How can a small protein hold on to a surface where oily side chains lie among charged ones and stretches of bare backbone? Covering the oily parts is favorable, but any polar group buried along the way needs a new partner to replace water. That is the problem posed by this site on a DUF4123 domain-containing protein from Prevotellaceae.

The target sequence: MNILENQVLLNGKDIWTEYHVFLREEKAGEQKNLEALLTPAKMKAHVAVAFREEDGEKYSDRLLPRSEARDIKLHFAIMADSKAQFLQRYRRFVQALKTGNDGWLVWTFPTLGFEMRTFLTEFTPFDALTNLWVEEAHCGALHATFREPKPSF

The starting design, a 72-residue minibinder: GPPKVYPKENPDGTLDIIVEVENKKLADEYKDEAREELEALFGFYENVEVADYKIEPLSGGRYKIVFRIERQ

Co-folded model of the target and the binder:
């Protein structure tokens, strides 16, 4: 089994096997992808009443904590043996993100024991990964933002 | 010329990233930068490591730097 297999699944399909896509960091030691995945959703504000003639705020005796939706930005790399293969893999992956399963993108991270149901909201522009790779386009970066309307945590 | 960088998937499931350069001086110049870039590239995967590089001669006075990417 390849070292990148069974690490990131999109709608049940391994993104390495299907597209030679994997998650990458921008600098050694950074964990931007993990931080995005594991940052809990913000809490919805509780309703407060503030009277002009009284100090502070008043809240209900029963607070019903609820989470906001969250946005998750993921940083992908795409690997290929040639410029032509890179462009093919890039286009296939972008198409998969735009199509999904009726627009839905279910991400599964087996090593984290984590799953999230999302939809695509935006791409960032394509970026060459490094100066070492630019002239032979064998690896490139793609960043995309997804919205999880009902976060699991 | 510019370095040629490409992957090679090995039968045991490991991945080599190969940097071909025109001479040994360029191999010595690129090795540390390339390693840092690969450590970032595979940095999400806690159980994946960039092994130490090897520099090997090729035909015509060229050299390659081989980085093995392995699961720990």
């Amino acid at each position: 089994m390849n070292i990148l297999e069974n690490q990131v699944l999109l709608n049940g399909k391994d993104i390495w096997t299907e597209y030679h896509v994997f998650l990458r960091e921008e600098k050694a030691g950074e964990q931007k992808n993990l931080e995005a995945l594991l940052t809990p959703a913000k809490m919805k504000a509780h309703v407060a009443v503030a009277f002009r003639e009284e100090d502070g705020e008043k809240y209900s005796d029963r607070l019903l904590p609820r989470s906001e939706a969250r946005d998750i930005k993921l940083h992908f790399a795409i690997m290929a043996d040639s410029k032509a293969q890179f462009l093919q893999r890039y286009r296939r992956f972008v198409q998969a993100l735009k199509t999904g399963n009726d627009g839905w993108l279910v991400w599964t991270f087996p090593t984290l024991g984590f799953e999230m149901r999302t939809f695509l909201t935006e791409f960032t522009p394509f970026d060459a990964l490094t100066n070492l790779w630019v002239e032979e386009a064998h690896c490139g970066a793609l960043h995309a933002t997804f919205r999880e309307p009902k976060p699991s945590f | 010329g510019p370095p040629k960088v490409y992957p090679k998937e090995n039968p045991d499931g490991t991945l080599d990233i190969i940097v071909e350069v025109e001479n040994k001086k360029l191999a010595d110049e690129y090795k540390d930068e390339a390693r840092e870039e690969l450590e970032a590239l595979f940095g999400f995967y806690e159980n994946v490591e960039v092994a130490d590089y090897k520099i090997e001669p090729l035909s015509g006075g060229r050299y390659k730097i081989v980085f093995r990417i392995e699961r720990q």

Every structure and outcome here is a computed prediction, with nothing measured in a lab. Each step mutates the parent sequence, meaning the best binder so far, and is compared with it.

What does arginine in place of Phe44 do? The design ranks far worse. Phe44, in a binder loop, lies against the target's Leu23, Asn33, Leu34 and Leu37, and with arginine there is no reliable pose. This largely oily patch probably suits a ring much better than a charge.

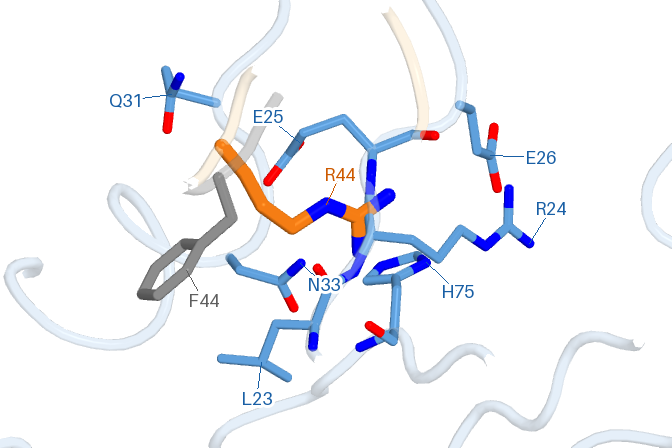
Arginine in place of Phe44, overlaid on the parent pose near target Leu23 and Asn33, with the old side chain gray, the new one orange and target residues blue. These views use one predicted model apiece and draw its polar contacts as dashes; some don't hold up in repeat predictions, and the text doesn't count them.

How about aspartate in place of Glu9, with arginine in place of Tyr45? The pair ranks far worse. Glu9, on the binder's first strand, hydrogen-bonds to the target's His20, while Tyr45, in the loop, touches target Leu4, Gln7, Phe22 and Leu23. A shorter reach or an added charge could be responsible, but the variant's placement is too uncertain to tell.

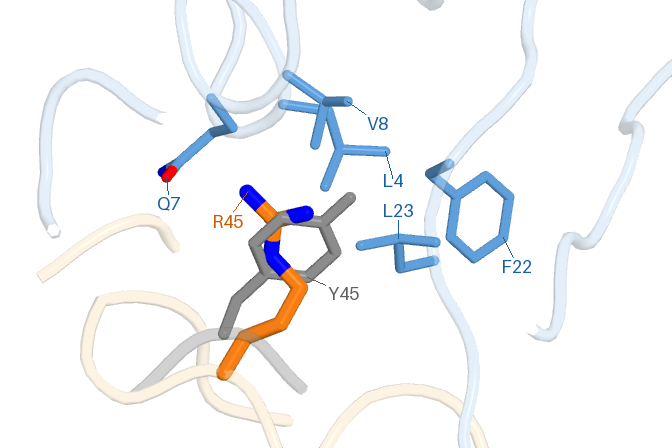
Arginine in place of Tyr45, overlaid on the parent pose by target Leu4, Gln7, Phe22 and Leu23.

What if serine stands in place of both Leu41 and Tyr45? The ranking drops steeply. Leu41, on the binder's helix, rests against target Phe22, Arg24 and Cys139. The serines remove much nonpolar surface, which may be why no convincing complex emerges.

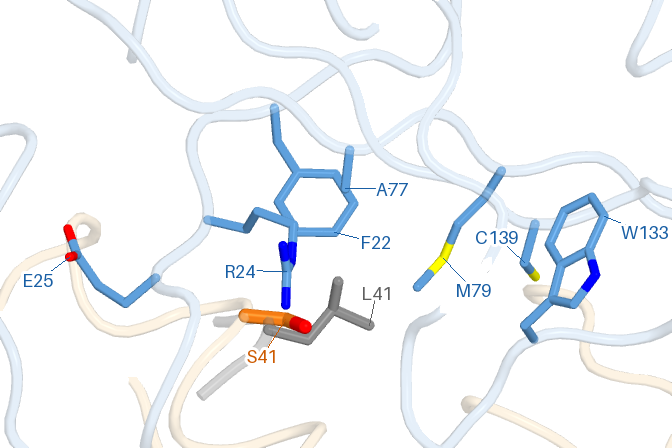
Serine in place of Leu41, near target Phe22, Arg24 and Cys139.

Next door, what comes of histidine in place of Phe42 and glutamine in place of Gly43? This variant ranks far worse and has no dependable pose. Phe42 meets target Leu4 and Phe22, and the backbone of Gly43 hydrogen-bonds to target Gln31. Histidine may be too polar, or the turn out of the helix may need glycine's flexibility.

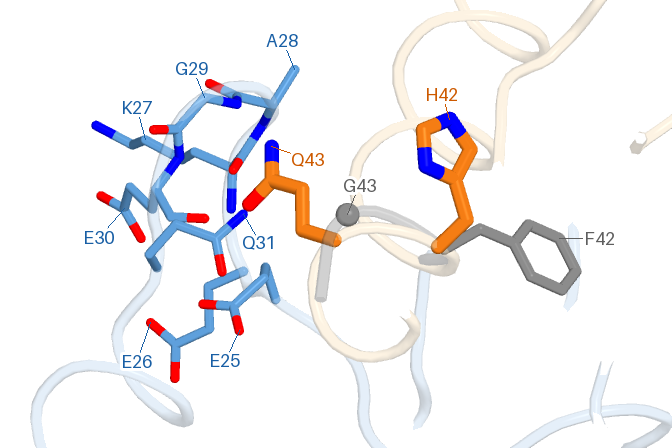
Glutamine in place of Gly43, from the variant with His42, overlaid on the parent pose near target Gln31.

What happens with threonine in place of Val5, on the first strand? It ranks better and becomes the parent sequence. Valine simply touches the target's Leu132. Threonine keeps that contact, hydrogen-bonds to the Leu132 backbone and reaches target Trp133, while its own backbone bonds to target His138. The two side chains have nearly the same shape, so the hydroxyl finding a partner is the likely benefit.

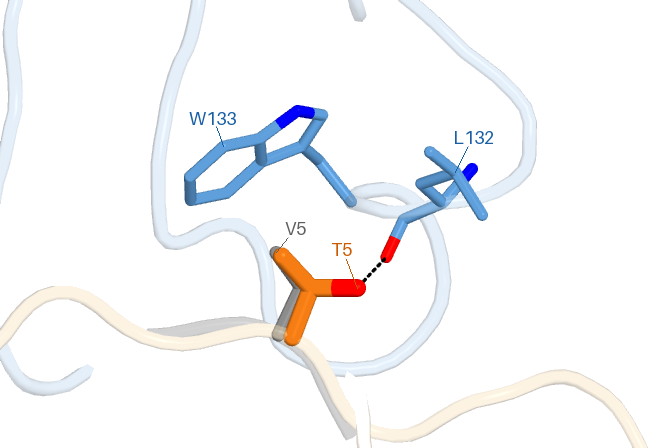
Threonine in place of Val5, beside target Leu132 and Trp133.

How do lysine in place of Leu15 and tyrosine in place of Ile69 fare? Together they rank far worse. Leu15, on the second strand, grazes target Ile3 and Met79, and Ile69, on the fifth, leans on Ile3. The variant cannot be placed with confidence; charge or extra bulk may be unwelcome among these oily residues.

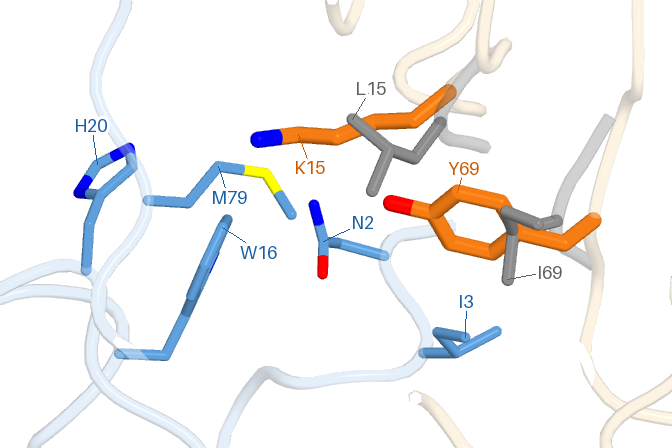
Lysine in place of Leu15 and tyrosine in place of Ile69, near target Ile3 and Met79.

And glutamate in place of Ile69, alone? It also ranks far worse. Glutamate touches target Asn2 and Ile3 and bonds to the Ile3 backbone, but the binder shifts. Despite new contacts elsewhere, it loses the backbone hydrogen bonds from its Gly13 to target Ile3 and from its Ala40 to target Glu25. Those links plausibly matter more than the gains.

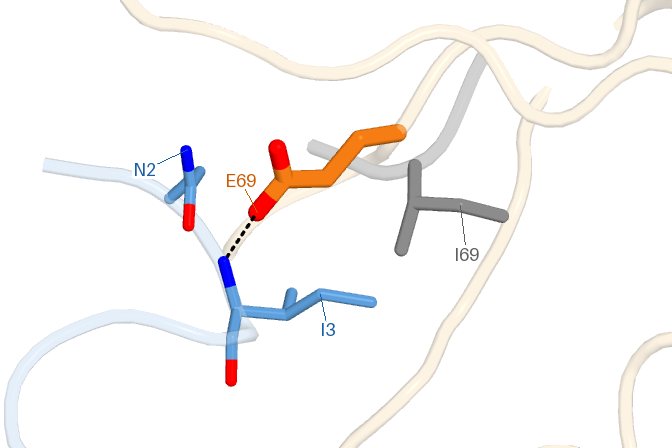
Glutamate in place of Ile69 by target Asn2 and Ile3, with the old binder laid onto the new pose.

What about isoleucine in place of Leu15, with asparagine in place of Tyr45? The design ranks better, and both mutations carry forward. Ile15 nestles against target Ile3, Leu4 and Trp16, where leucine made only glancing contact. Asn45 keeps just Gln7 among tyrosine's partners, and the binder's Asn47 and Arg71 each lose a hydrogen bond. Closer packing at 15 may outweigh these losses, though neither mutation is tested alone. Evidently the ring at 45 is dispensable in this combination.

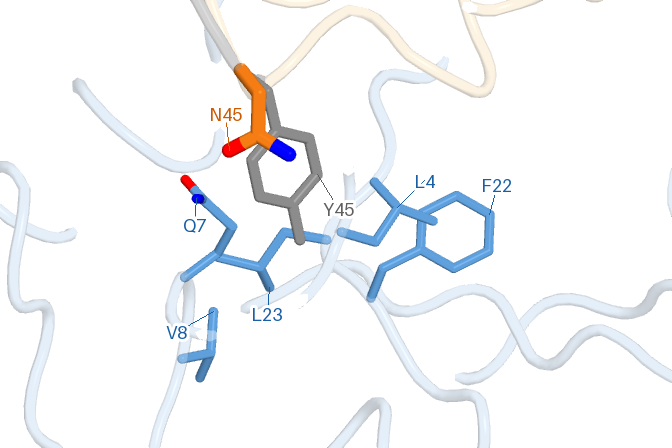
Asparagine in place of Tyr45, near target Leu4, Gln7, Phe22 and Leu23.

What is the effect of glutamate in place of Lys54, on the fourth strand? The ranking hardly moves, and the parent sequence stays. Neither side chain makes lasting contact with the target, which probably explains why reversing the charge matters so little.

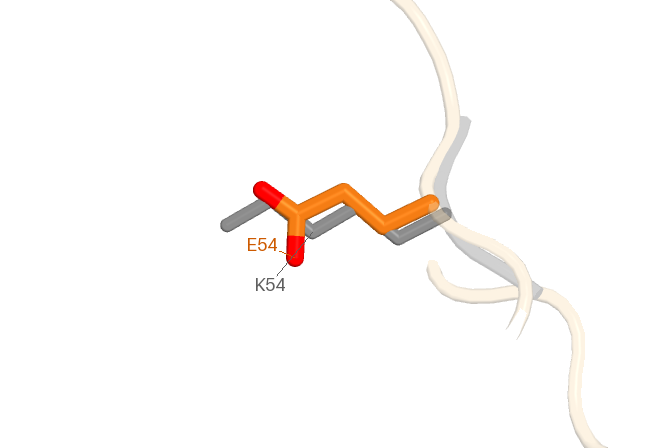
Glutamate in place of Lys54, with no target residue close enough to draw.

Back on the first strand, what does arginine in place of Pro7 bring? It ranks far worse. Proline sits against target Met79 and His138. Arginine keeps Met79, bonds to the backbone of target Ala80 and forms a salt bridge with Asp81, but it leaves His138 and approaches the target's positive Arg89. The binder's Ile15 also loses target Trp16. Repulsion and disturbed packing may cost more than the salt bridge earns.

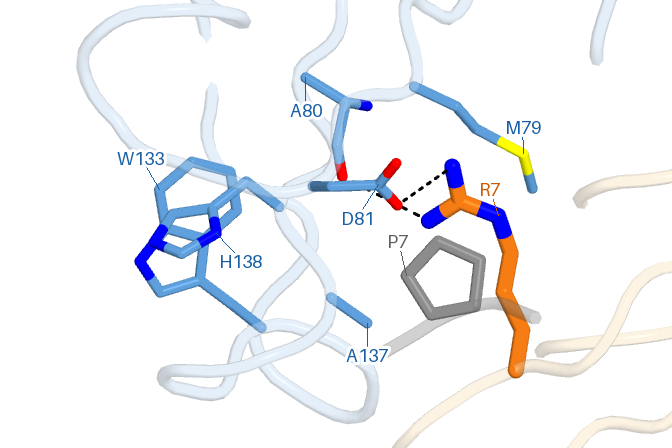
Arginine in place of Pro7, near target Met79, Ala80, Asp81 and His138.

What follows from tryptophan in place of Tyr30, lysine in place of Glu39 and Glu49, and glutamate in place of Lys54? The combination ranks better and is the new parent sequence. On the helix, Trp30 reaches target Asn131 and Leu132, where tyrosine had no steady contact, and Lys39 settles against target Ala28, which glutamate only brushed. Positions 49 and 54 stay clear of the interface. The binder's Val19 and Ala34 also close in on Leu132, and its Pro2 on target Val134. Fuller burial of this target loop is a plausible explanation, but no single mutation can take the credit.

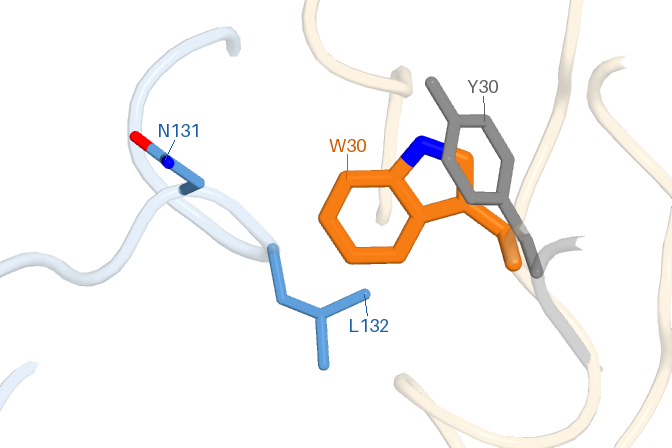
Tryptophan in place of Tyr30, beside target Asn131 and Leu132.

How does the design respond to arginine in place of Glu9 and serine in place of Ile15? It ranks far worse. Arg9 gives up the hydrogen bond to target His20 and only skims Asn2, while Ser15 trades target Leu4 and Trp16 for Met1. The backbone link from binder Gly13 to target Ile3 goes too, suggesting that this edge of the interface loosens.

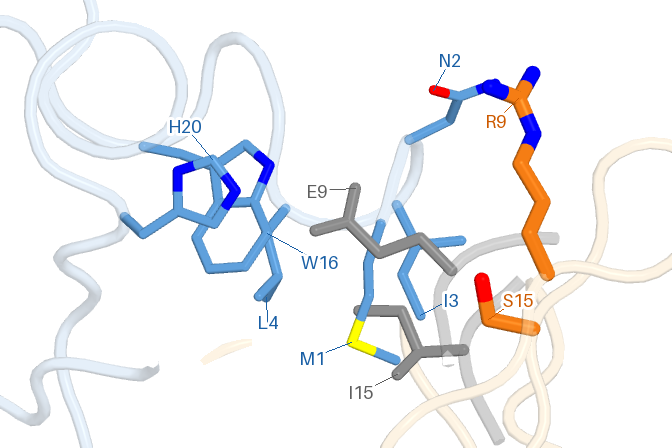
Serine in place of Ile15 and arginine in place of Glu9, near target Leu4, Trp16 and His20.

What of phenylalanine in place of Leu38 and valine in place of Leu41? The result ranks far worse, with no trustworthy pose. In the parent's helix, Leu38 touches target Leu132, and Leu41 fits among Phe22, Arg24, Trp133 and Cys139. Both replacements are hydrophobic, so size and shape seem to matter as well.

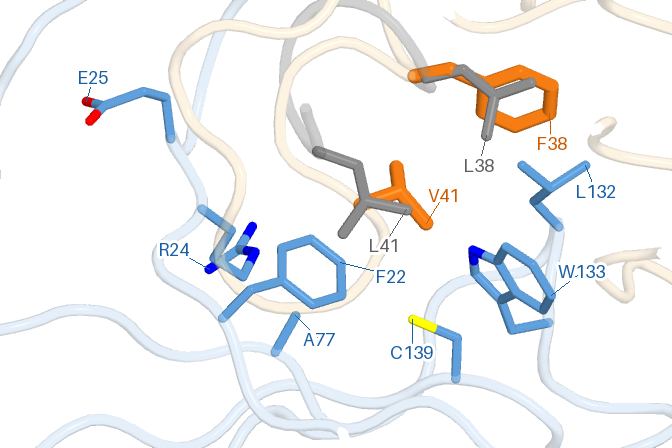
Valine in place of Leu41 and phenylalanine in place of Leu38, overlaid on the parent pose near target Phe22, Leu132 and Trp133.

Where does arginine in place of Pro2 lead, paired with glutamate in place of Lys39? To a far worse ranking. Arg2, in the binder's opening loop, still touches target Val134, while Glu39 draws back from target Ala28. The binder's Pro3 and Val19 lose target Leu132, and its Gly43 loses the bond to Gln31. Proline's stiffness may help, and the target's nearby glutamates may favor lysine, but the two effects cannot be separated.

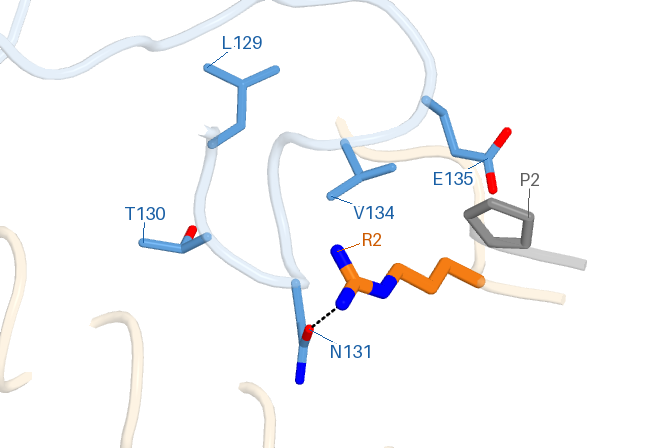
Arginine in place of Pro2, near target Asn131, Val134 and Glu135.

What does isoleucine in place of Thr5 change? The design ranks far worse. Threonine's hydrogen bond and its packing with target Leu132 and Trp133 vanish, leaving a faint touch on target Arg24. The binder's Pro2, Pro3 and Pro7 lose contacts too. Since valine was tolerated at the start, extra bulk probably compounds the missing hydroxyl.

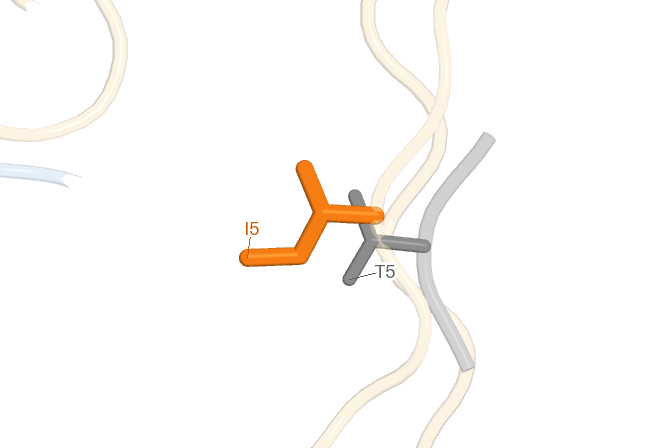
Isoleucine in place of Thr5, with the old binder laid onto the new pose and no target residue close enough to draw.

And histidine in place of Thr5, with threonine in place of Glu37? These rank far worse, and the binding arrangement becomes uncertain. In the parent, Glu37 on the helix hydrogen-bonds to target Thr130 and touches Leu132. Threonine may fall short there, and histidine may crowd position 5.

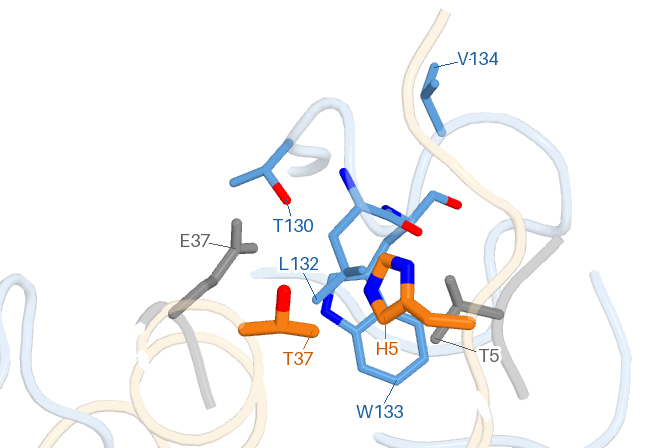
Histidine in place of Thr5 and threonine in place of Glu37, overlaid on the parent pose by target Thr130, Leu132 and Trp133.

What happens with isoleucine in place of Thr5, glycine in place of Ala40 and Leu41, and serine in place of Asn45? The variant ranks far worse, without a credible pose. Ile5 is already costly alone. Glycines remove the side chains that meet target Lys27 and the Phe22 patch and may weaken the helix, while serine may not reproduce Asn45's hydrogen bond to target Gln7.

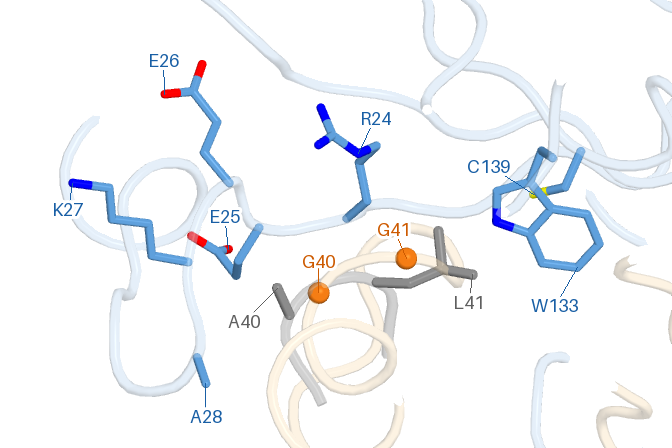
Glycine in place of Leu41 and Ala40, overlaid on the parent pose near target Glu25, Lys27 and Trp133.

The best design overall carries Thr5, Ile15, Trp30, Lys39, Asn45, Lys49 and Glu54. It ranks far better than the start, and its predicted interface is confident.

Its sequence: GPPKTYPKENPDGTIDIIVEVENKKLADEWKDEAREELKALFGFNENVKVADYEIEPLSGGRYKIVFRIERQ

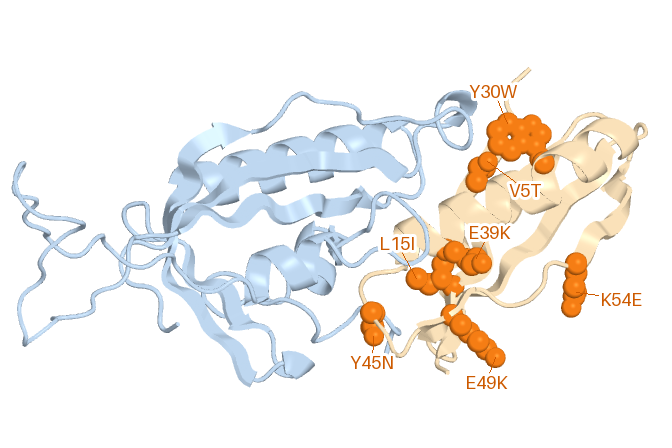
The whole final complex, with the target pale blue, the binder pale orange and side chains that differ from the start as orange spheres.

So what does this target want? The predictions favor a closely fitted hydrophobic center: binder Leu41 and Phe42 against target Phe22, and Phe44 against Leu23, Leu34 and Leu37. Near the target's N-terminus they favor branched nonpolar residues at binder positions 15 and 69. Around target Leu132, they favor a small threonine at 5 that bonds to the backbone, in a design where Trp30, Glu37 and Leu38 add cover. The best design also keeps hydrogen bonds from binder Glu9, Gly13, Ala40, Gly43 and Asn45.

The changes to avoid, by these predictions, are charges at 7, 44 or 69, extra bulk at 5, and probably shrinking Leu41 or making 15 polar, though those two are seen only alongside other mutations. A new salt bridge or hydrogen bond is not expected to strengthen binding if it displaces the contacts already in place.